# A nanobody against a Rhodobacterales lipocalin family protein

Target: MGATTRFDAERFAGQWQVVARMGAPEDESARLGEAFVFGKPGAGWTVTQTRVSCNGDECSQYQADRPVRQVAPGRIDVDGAMWWVLWVDDGFRTAAIGTPDGSFGWIMDRKGPQGIGADRLAAAKEIMDWAGYDLTRLQTVQGLLESVQ

Starting nanobody, numbered sequentially: QVQLQESGGGLVQAGGSLRLSCAASGSPISEYNVGWYRQAPGKEREFVAGINSNGKTKYADSVKGRFTISRDNAKNTVYLQMNSLKPEDTAVYYCAVTQDLAVLIKGGPPSDWDYWGQGTQVTVSS

Predicted complex (target, then binder):
């Protein structure tokens, strides 16, 4: 069983920055910053996804509001895609997310890639490894560079 | 709901071996992460070994290389093979289960585990 039984949608609200993800491009000139801002749970529950991708000096920005529904504890449907919250720490600061088939996942933290710290990152990676996700595909990403004004 | 019953304890000479069993009823053991704890007289219950639903294992440093945890989902049972036993291994051994993987990985306090067995006594004589 992959998803946490301790998920709390109210406490999950707010901003999370991606610090590492599976399936990052092999192109070394490409950089990624990504954040998810979860709204309040209930009717009309959404998450706002913001992504900044740079290839060399050329950057593009993407932002979308996506509907969210809780299917079971730690299992949320985000715009038709199933996300399993594999783990969230007791303080609801760091989380590990994966798809049910194990093909994709990421680690996110409220303080972003520069603020997460080695111990928290290692703990999240251990959860993903134990849950069967291939960590050789997990790559660190830059935080969101405040390019969204 | 699941019930757990440990067995296989007893008296053994130092250097000997025992195999403990944790038999589950009421629910499939395959749905749980399983941990073994032990409690010596006058001491707190301490983590010994754990195995998740995928078969990945973790051991306390004091038992690494001597103890092996395994699961047989067809028999609805988890085992603890204890080799090279020492008098310091004397304790009541308990199995416990949780569906939350992080509880197993952190070796969390006994209160974090969902269900416990009644325990089996292991006594290692010198």
């Amino acid at each position: 069983m992959g998803a946490t039984t301790r998920f709390d949608a109210e406490r999950f609200a707010g901003q999370w920055q991606v610090v590492a993800r599976m399936g990052a491009p092999e192109d070394e000139s490409a950089r990624l910053g990504e954040a998810f801002v979860f709204g309040k749970p209930g009717a009309g529950w959404t998450v706002t996804q913001t992504r900044v991708s740079c290839n060399g000096d050329e950057c593009s920005q993407y932002q979308a509001d996506r509907p969210v529904r809780q299917v079971a504890p730690g299992r949320i449907d985000v715009d038709g895609a199933m996300w399993w919250v594999l783990w969230v720490d007791d303080g609801f600061r760091t989380a590990a997310i994966g798809t049910p088939d194990g093909s994709f996942g990421w680690i996110m933290d409220r303080k972003g890639p520069q603020g997460i710290g080695a111990d928290r990152l290692a703990a999240a990676k251990e959860i993903m490894d134990w849950a069967g996700y291939d960590l050789t595909r997990l790559q660190t990403v830059q935080g969101l560079l405040e390019s969204v004004q | 709901q699941v019930q757990l019953q440990e067995s296989g304890g007893g008296l053994v000479q130092a250097g000997g071996s025992l195999r403990l069993s944790c038999a589950a009823s009421g629910s499939p053991i395959s749905e749980y992460n399983v941990g073994w704890y032990r409690q010596a007289p006058g001491k707190e219950r301490e983590f010994v070994a754990g195995i998740n639903s995928n078969g990945k294992t973790k051991y306390a440093d004091s038992v690494k290389g001597r103890f092996t945890i395994s699961r047989d989902n067809a028999k609805n049972t988890v085992y603890l093979q204890m080799n090279s036993l020492k008098p310091e291994d004397t304790a009541v051994y308990y199995c416990a289960v949780t569906q939350d993987l992080a509880v197993l990985i952190k070796g969390g306090p006994p209160s974090d585990w969902d269900y416990w067995g009644q325990g089996t006594q292991v006594t290692v004589s010198s």

Every structure and binding outcome here is predicted rather than measured.

## Contacts around target W130 and R6

Step 1. Do the binder substitutions E31M, N52W and K58F make the association less stable?

Result: Yes, much less stable in the prediction, with no reliable pose. In the parent, the best design so far, CDR2 residues N52 and K58 rest against W130 on a target helix, and N52 hydrogen-bonds to its backbone. Two aromatic replacements may crowd that surface. E31, in CDR1, only grazes target M1.

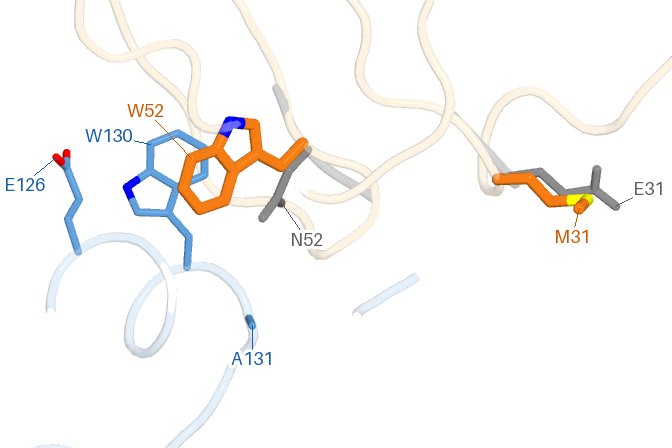
N52W and E31M overlaid on the parent's pose near target E126, W130 and A131, with old side chains gray, new ones orange and target residues blue. Each close-up shows one of several predicted models, with close polar atoms joined by dashes; the text follows the consensus of the predictions, so the two can differ.

Step 2. Does the K56R, Q99Y, D100Y variant gain or lose affinity?

Result: It loses much of its predicted affinity and finds no convincing pose. Arginine could preserve K56's salt bridge to target D129, and Q99 has no stable contact to lose. Suspicion falls on D100 in CDR3, whose salt bridge to target R6 needs a charge that tyrosine lacks.

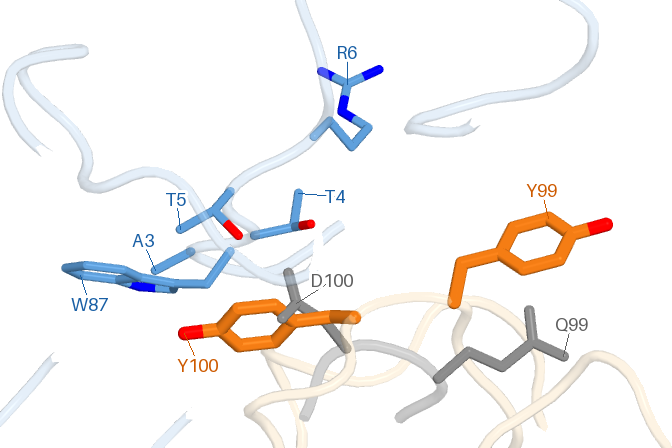
D100Y and Q99Y beside target T4, T5 and R6.

Step 3. Is the K56P, L101K variant predicted to bind more strongly?

Result: No, far more weakly, and its placement is uncertain. Proline cannot pair with target D129, while lysine brings a charge where L101 lies against nonpolar target W130 and A131. Either could be costly.

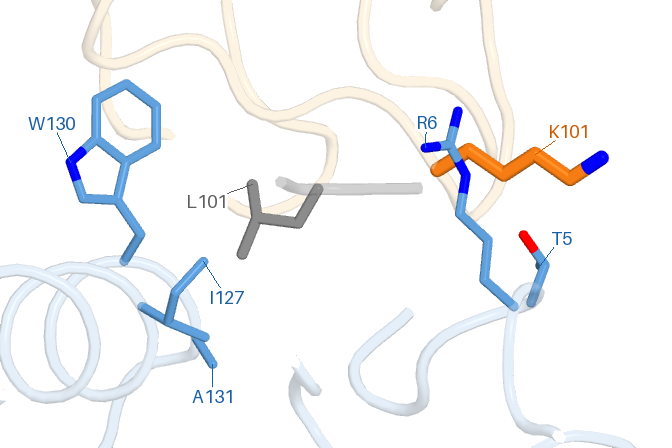
L101K overlaid on the parent's pose near target W130 and A131.

Step 4. Do D100T and L101F raise, lower or preserve binding?

Result: They lower predicted binding sharply, leaving no dependable pose. Threonine gives up the charge facing target R6. Phenylalanine stays hydrophobic, but its ring may not fit leucine's space.

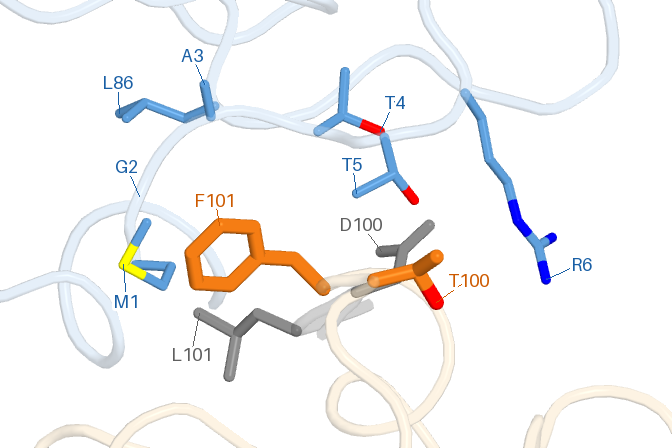
L101F and D100T overlaid on the parent's pose near target T4, T5 and R6.

Step 5. Is binding gained or reduced with N54F and K56R?

Result: Greatly reduced, by prediction, with the pose unresolved. N54 in CDR2 only brushes target W130 and A131, and arginine keeps the charge at 56, so the old contacts offer no clear explanation.

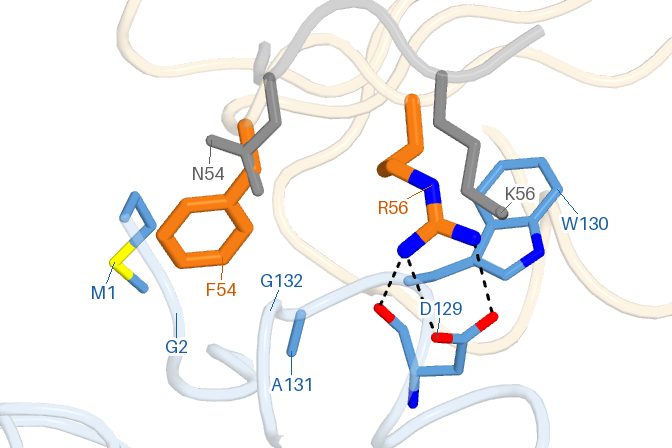
N54F and K56R near target D129, W130 and A131.

Step 6. Before we order D100K with I105T, does the pair hurt binding?

Result: Yes, predicted binding suffers badly, and no trustworthy pose emerges. Lysine would repel target R6. Threonine adds polarity where CDR3's I105 packs against target E126, I127 and W130.

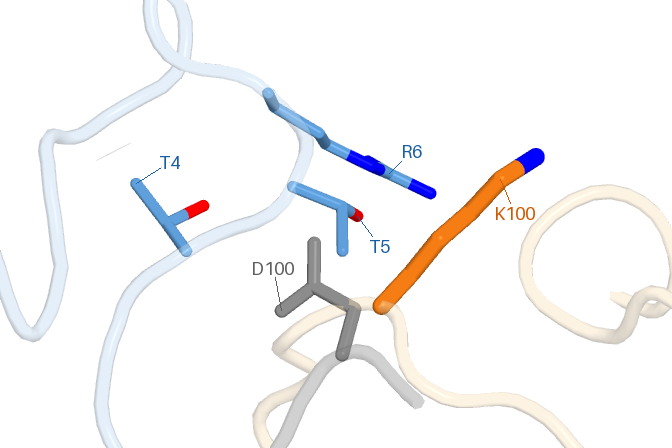
D100K overlaid on the parent's pose beside target T4, T5 and R6.

## CDR3 beside the target's helix and strand

Step 7. Does A102W make the association less stable?

Result: Yes, the modelled association is less stable and has no settled pose. A102 in CDR3 scarcely reaches target I127 or W87, which lies on a strand. Tryptophan might bridge that gap, but the parent apparently does not accommodate it as a lone substitution.

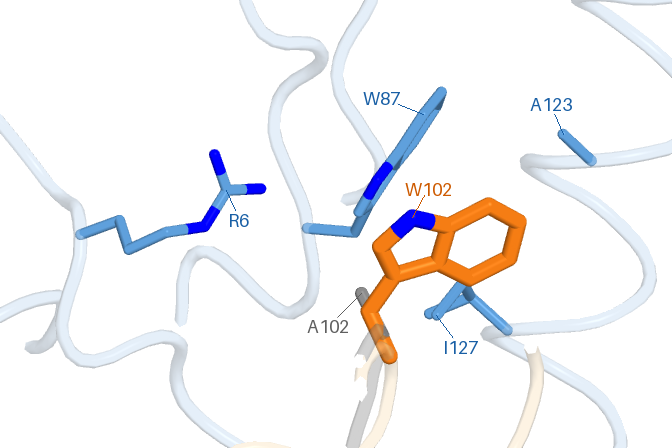
A102W near target R6, W87 and I127.

Step 8. Does the K56G, L101I variant gain or lose affinity?

Result: It loses heavily in predicted affinity and cannot be placed reliably. Glycine removes the side chain that meets target D129 and W130, and isoleucine branches closer to the backbone than leucine, perhaps disturbing the packing at 101. The starting design remains the parent.

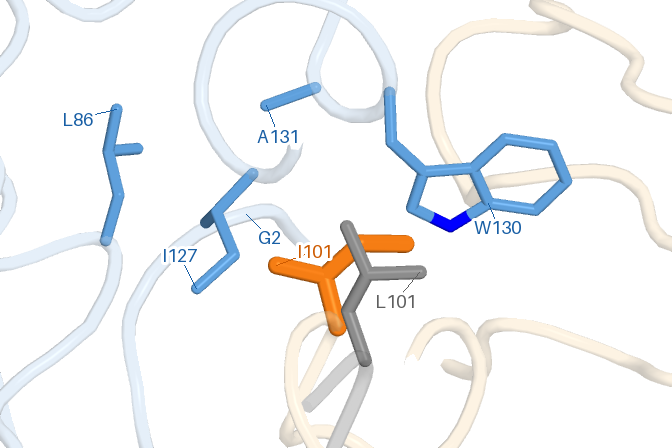
L101I near target I127, W130 and A131.

Step 9. Is the K56R, A102W, I105V variant predicted to bind more strongly?

Result: Yes, it appears to bind more strongly and becomes the parent. W102 hydrogen-bonds to target T4 and packs against T4, R6, W87 and I127, while R56 and V105 keep their predecessors' contacts. Binder D100 adds hydrogen bonds to target T5, although N52 loses its bond to the W130 backbone.

Since A102W alone is unfavorable, context matters. The smaller valine may make room for tryptophan, but no variant separates its effect from that of R56.

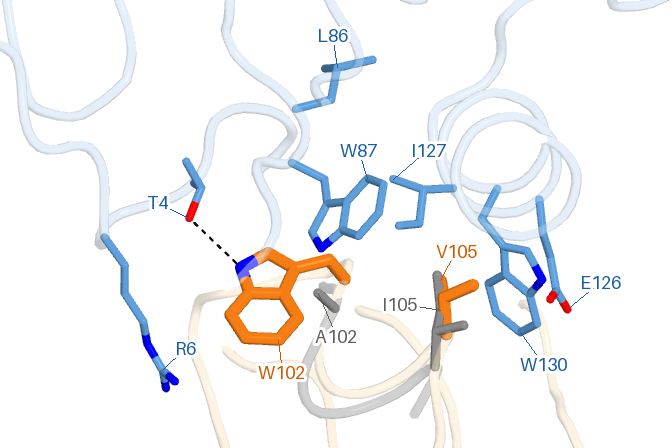
I105V and A102W among target T4, R6, W87, I127 and W130.

Step 10. Do T57L, W102I and D112Y raise, lower or preserve binding?

Result: They lower predicted binding greatly, without a credible pose. Isoleucine lacks W102's broad ring and cannot donate its hydrogen bond to target T4. CDR3's D112 holds target R6 through a backbone hydrogen bond, and T57 in CDR2 only skims target W130, so their roles are harder to read.

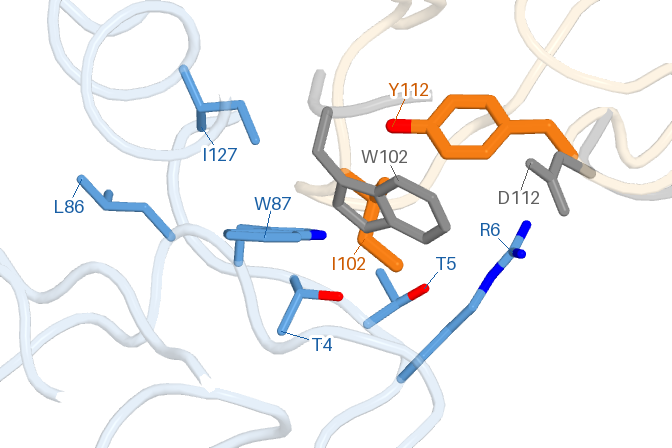
W102I and D112Y overlaid on the parent's pose near target T4, R6 and W87.

## The rim and core of the interface

Step 11. Is binding gained or reduced with Q99L?

Result: Gained, in the prediction, and L99 is carried forward. Glutamine here makes only glancing contact with target M1 and T5, whereas leucine packs against T5. A nonpolar side chain plausibly suits threonine's methyl group.

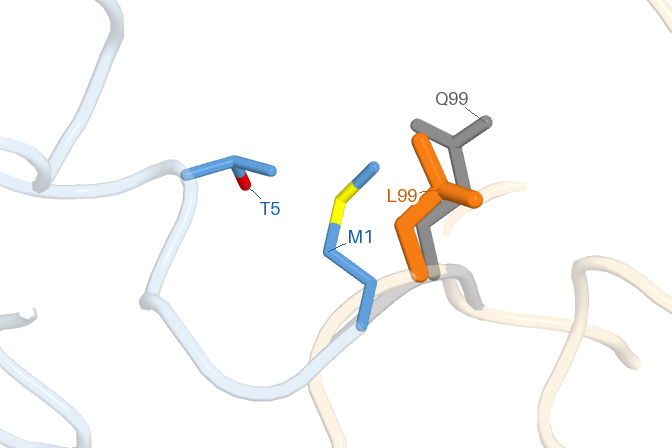
Q99L beside target M1 and T5.

Step 12. Before we order T98V with K106R, does the pair hurt binding?

Result: No, it is predicted to help, and both substitutions join the parent. In CDR3, K106 has no lasting contact, but R106 lies against target A123 and I127, and binder D100 gains a hydrogen bond to target T4. Arginine's broad, flat end may cover more of the helix. Neither residue at 98 engages the target steadily, though an indirect effect is possible.

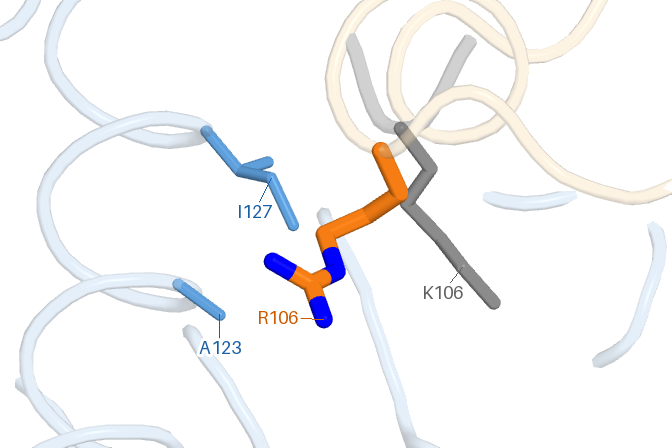
K106R beside target A123 and I127.

Step 13. Do T57I, L101P and R106K make the association less stable?

Result: Yes, far less stable as modelled, with no clear pose. Proline shortens and constrains the residue covering target W130 and A131, and lysine probably surrenders R106's helix contacts. T57 has little contact to lose.

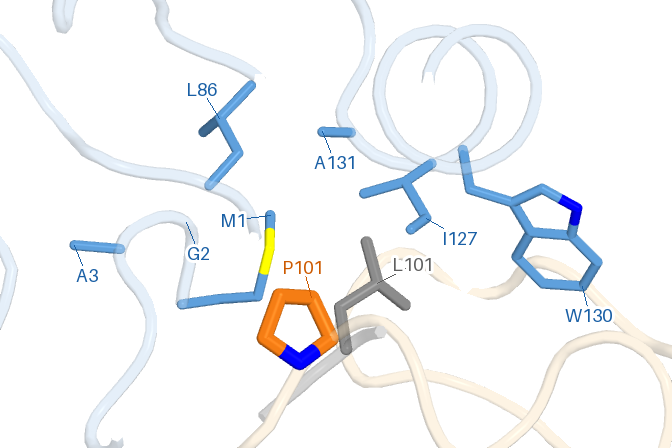
L101P overlaid on the parent's pose near target I127, W130 and A131.

Step 14. Does the L101N, W102T, L104F variant gain or lose affinity?

Result: It loses a great deal of predicted affinity. N101 leaves target W130 and A131 for M1 and the G2 backbone, and T102 retains only target W87. Binder D100 stops packing on target T4 and T5, and R106 loses target I127. F104 packs on target W130, which leucine only grazes, but this apparently cannot replace the lost contacts.

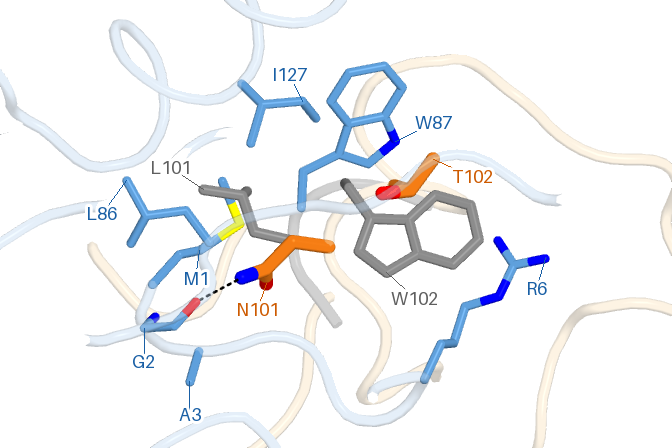
W102T and L101N near target M1, G2 and W87.

Step 15. Is the N52S, T57P, G107A variant predicted to bind more strongly?

Result: Yes, it appears stronger, and all three are kept. S52 still packs against target W130, P57 remains marginal, and A107 makes no steady contact. The new interaction is a salt bridge from binder K58 to target E126. Proline and alanine may stiffen their loops, but no single substitution can be credited.

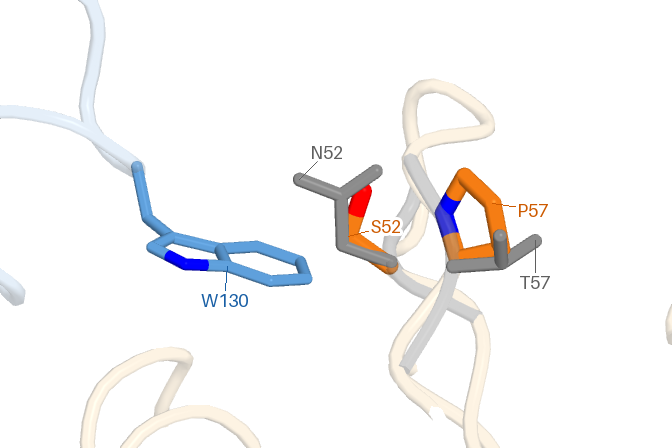
N52S and T57P beside target W130.

## What the target wants

Step 15 gives the best design, predicted to bind far better than the start: QVQLQESGGGLVQAGGSLRLSCAASGSPISEYNVGWYRQAPGKEREFVAGISSNGRPKYADSVKGRFTISRDNAKNTVYLQMNSLKPEDTAVYYCAVVLDLWVLVRAGPPSDWDYWGQGTQVTVSS

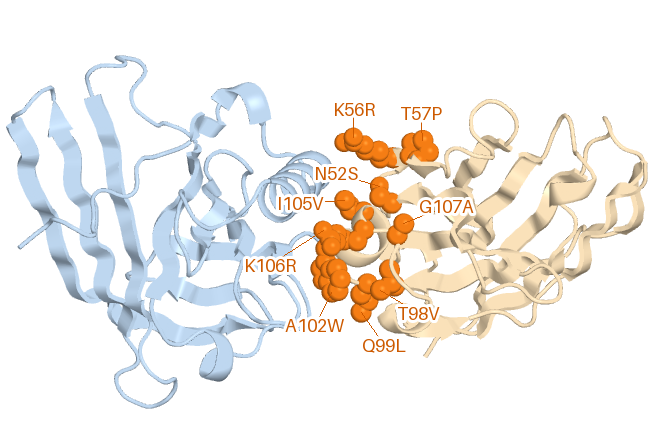
The final complex, with the target pale blue, the binder pale orange and side chains that differ from the start as orange spheres.

The predictions favor a binder that surrounds target W130, with a small polar residue at 52, leucine at 101 and valine at 105. Positive side chains at binder 56 and 58 pair with target D129 and E126, and arginine at 106 covers target A123 and I127.

At the target's N-terminal loop, they favor aspartate at binder 100, bonding to T4, T5 and R6, with binder D112 and D114 also holding R6. Leucine is favored at 99. Tryptophan at 102 links the target's loop, strand and helix, but helps only in the company of R56 and V105.

The predictions argue against removing the charge at 56 or 100, replacing L101, shrinking W102 or adding aromatic bulk to CDR2. Those warnings come from combined substitutions, so each remains an inference.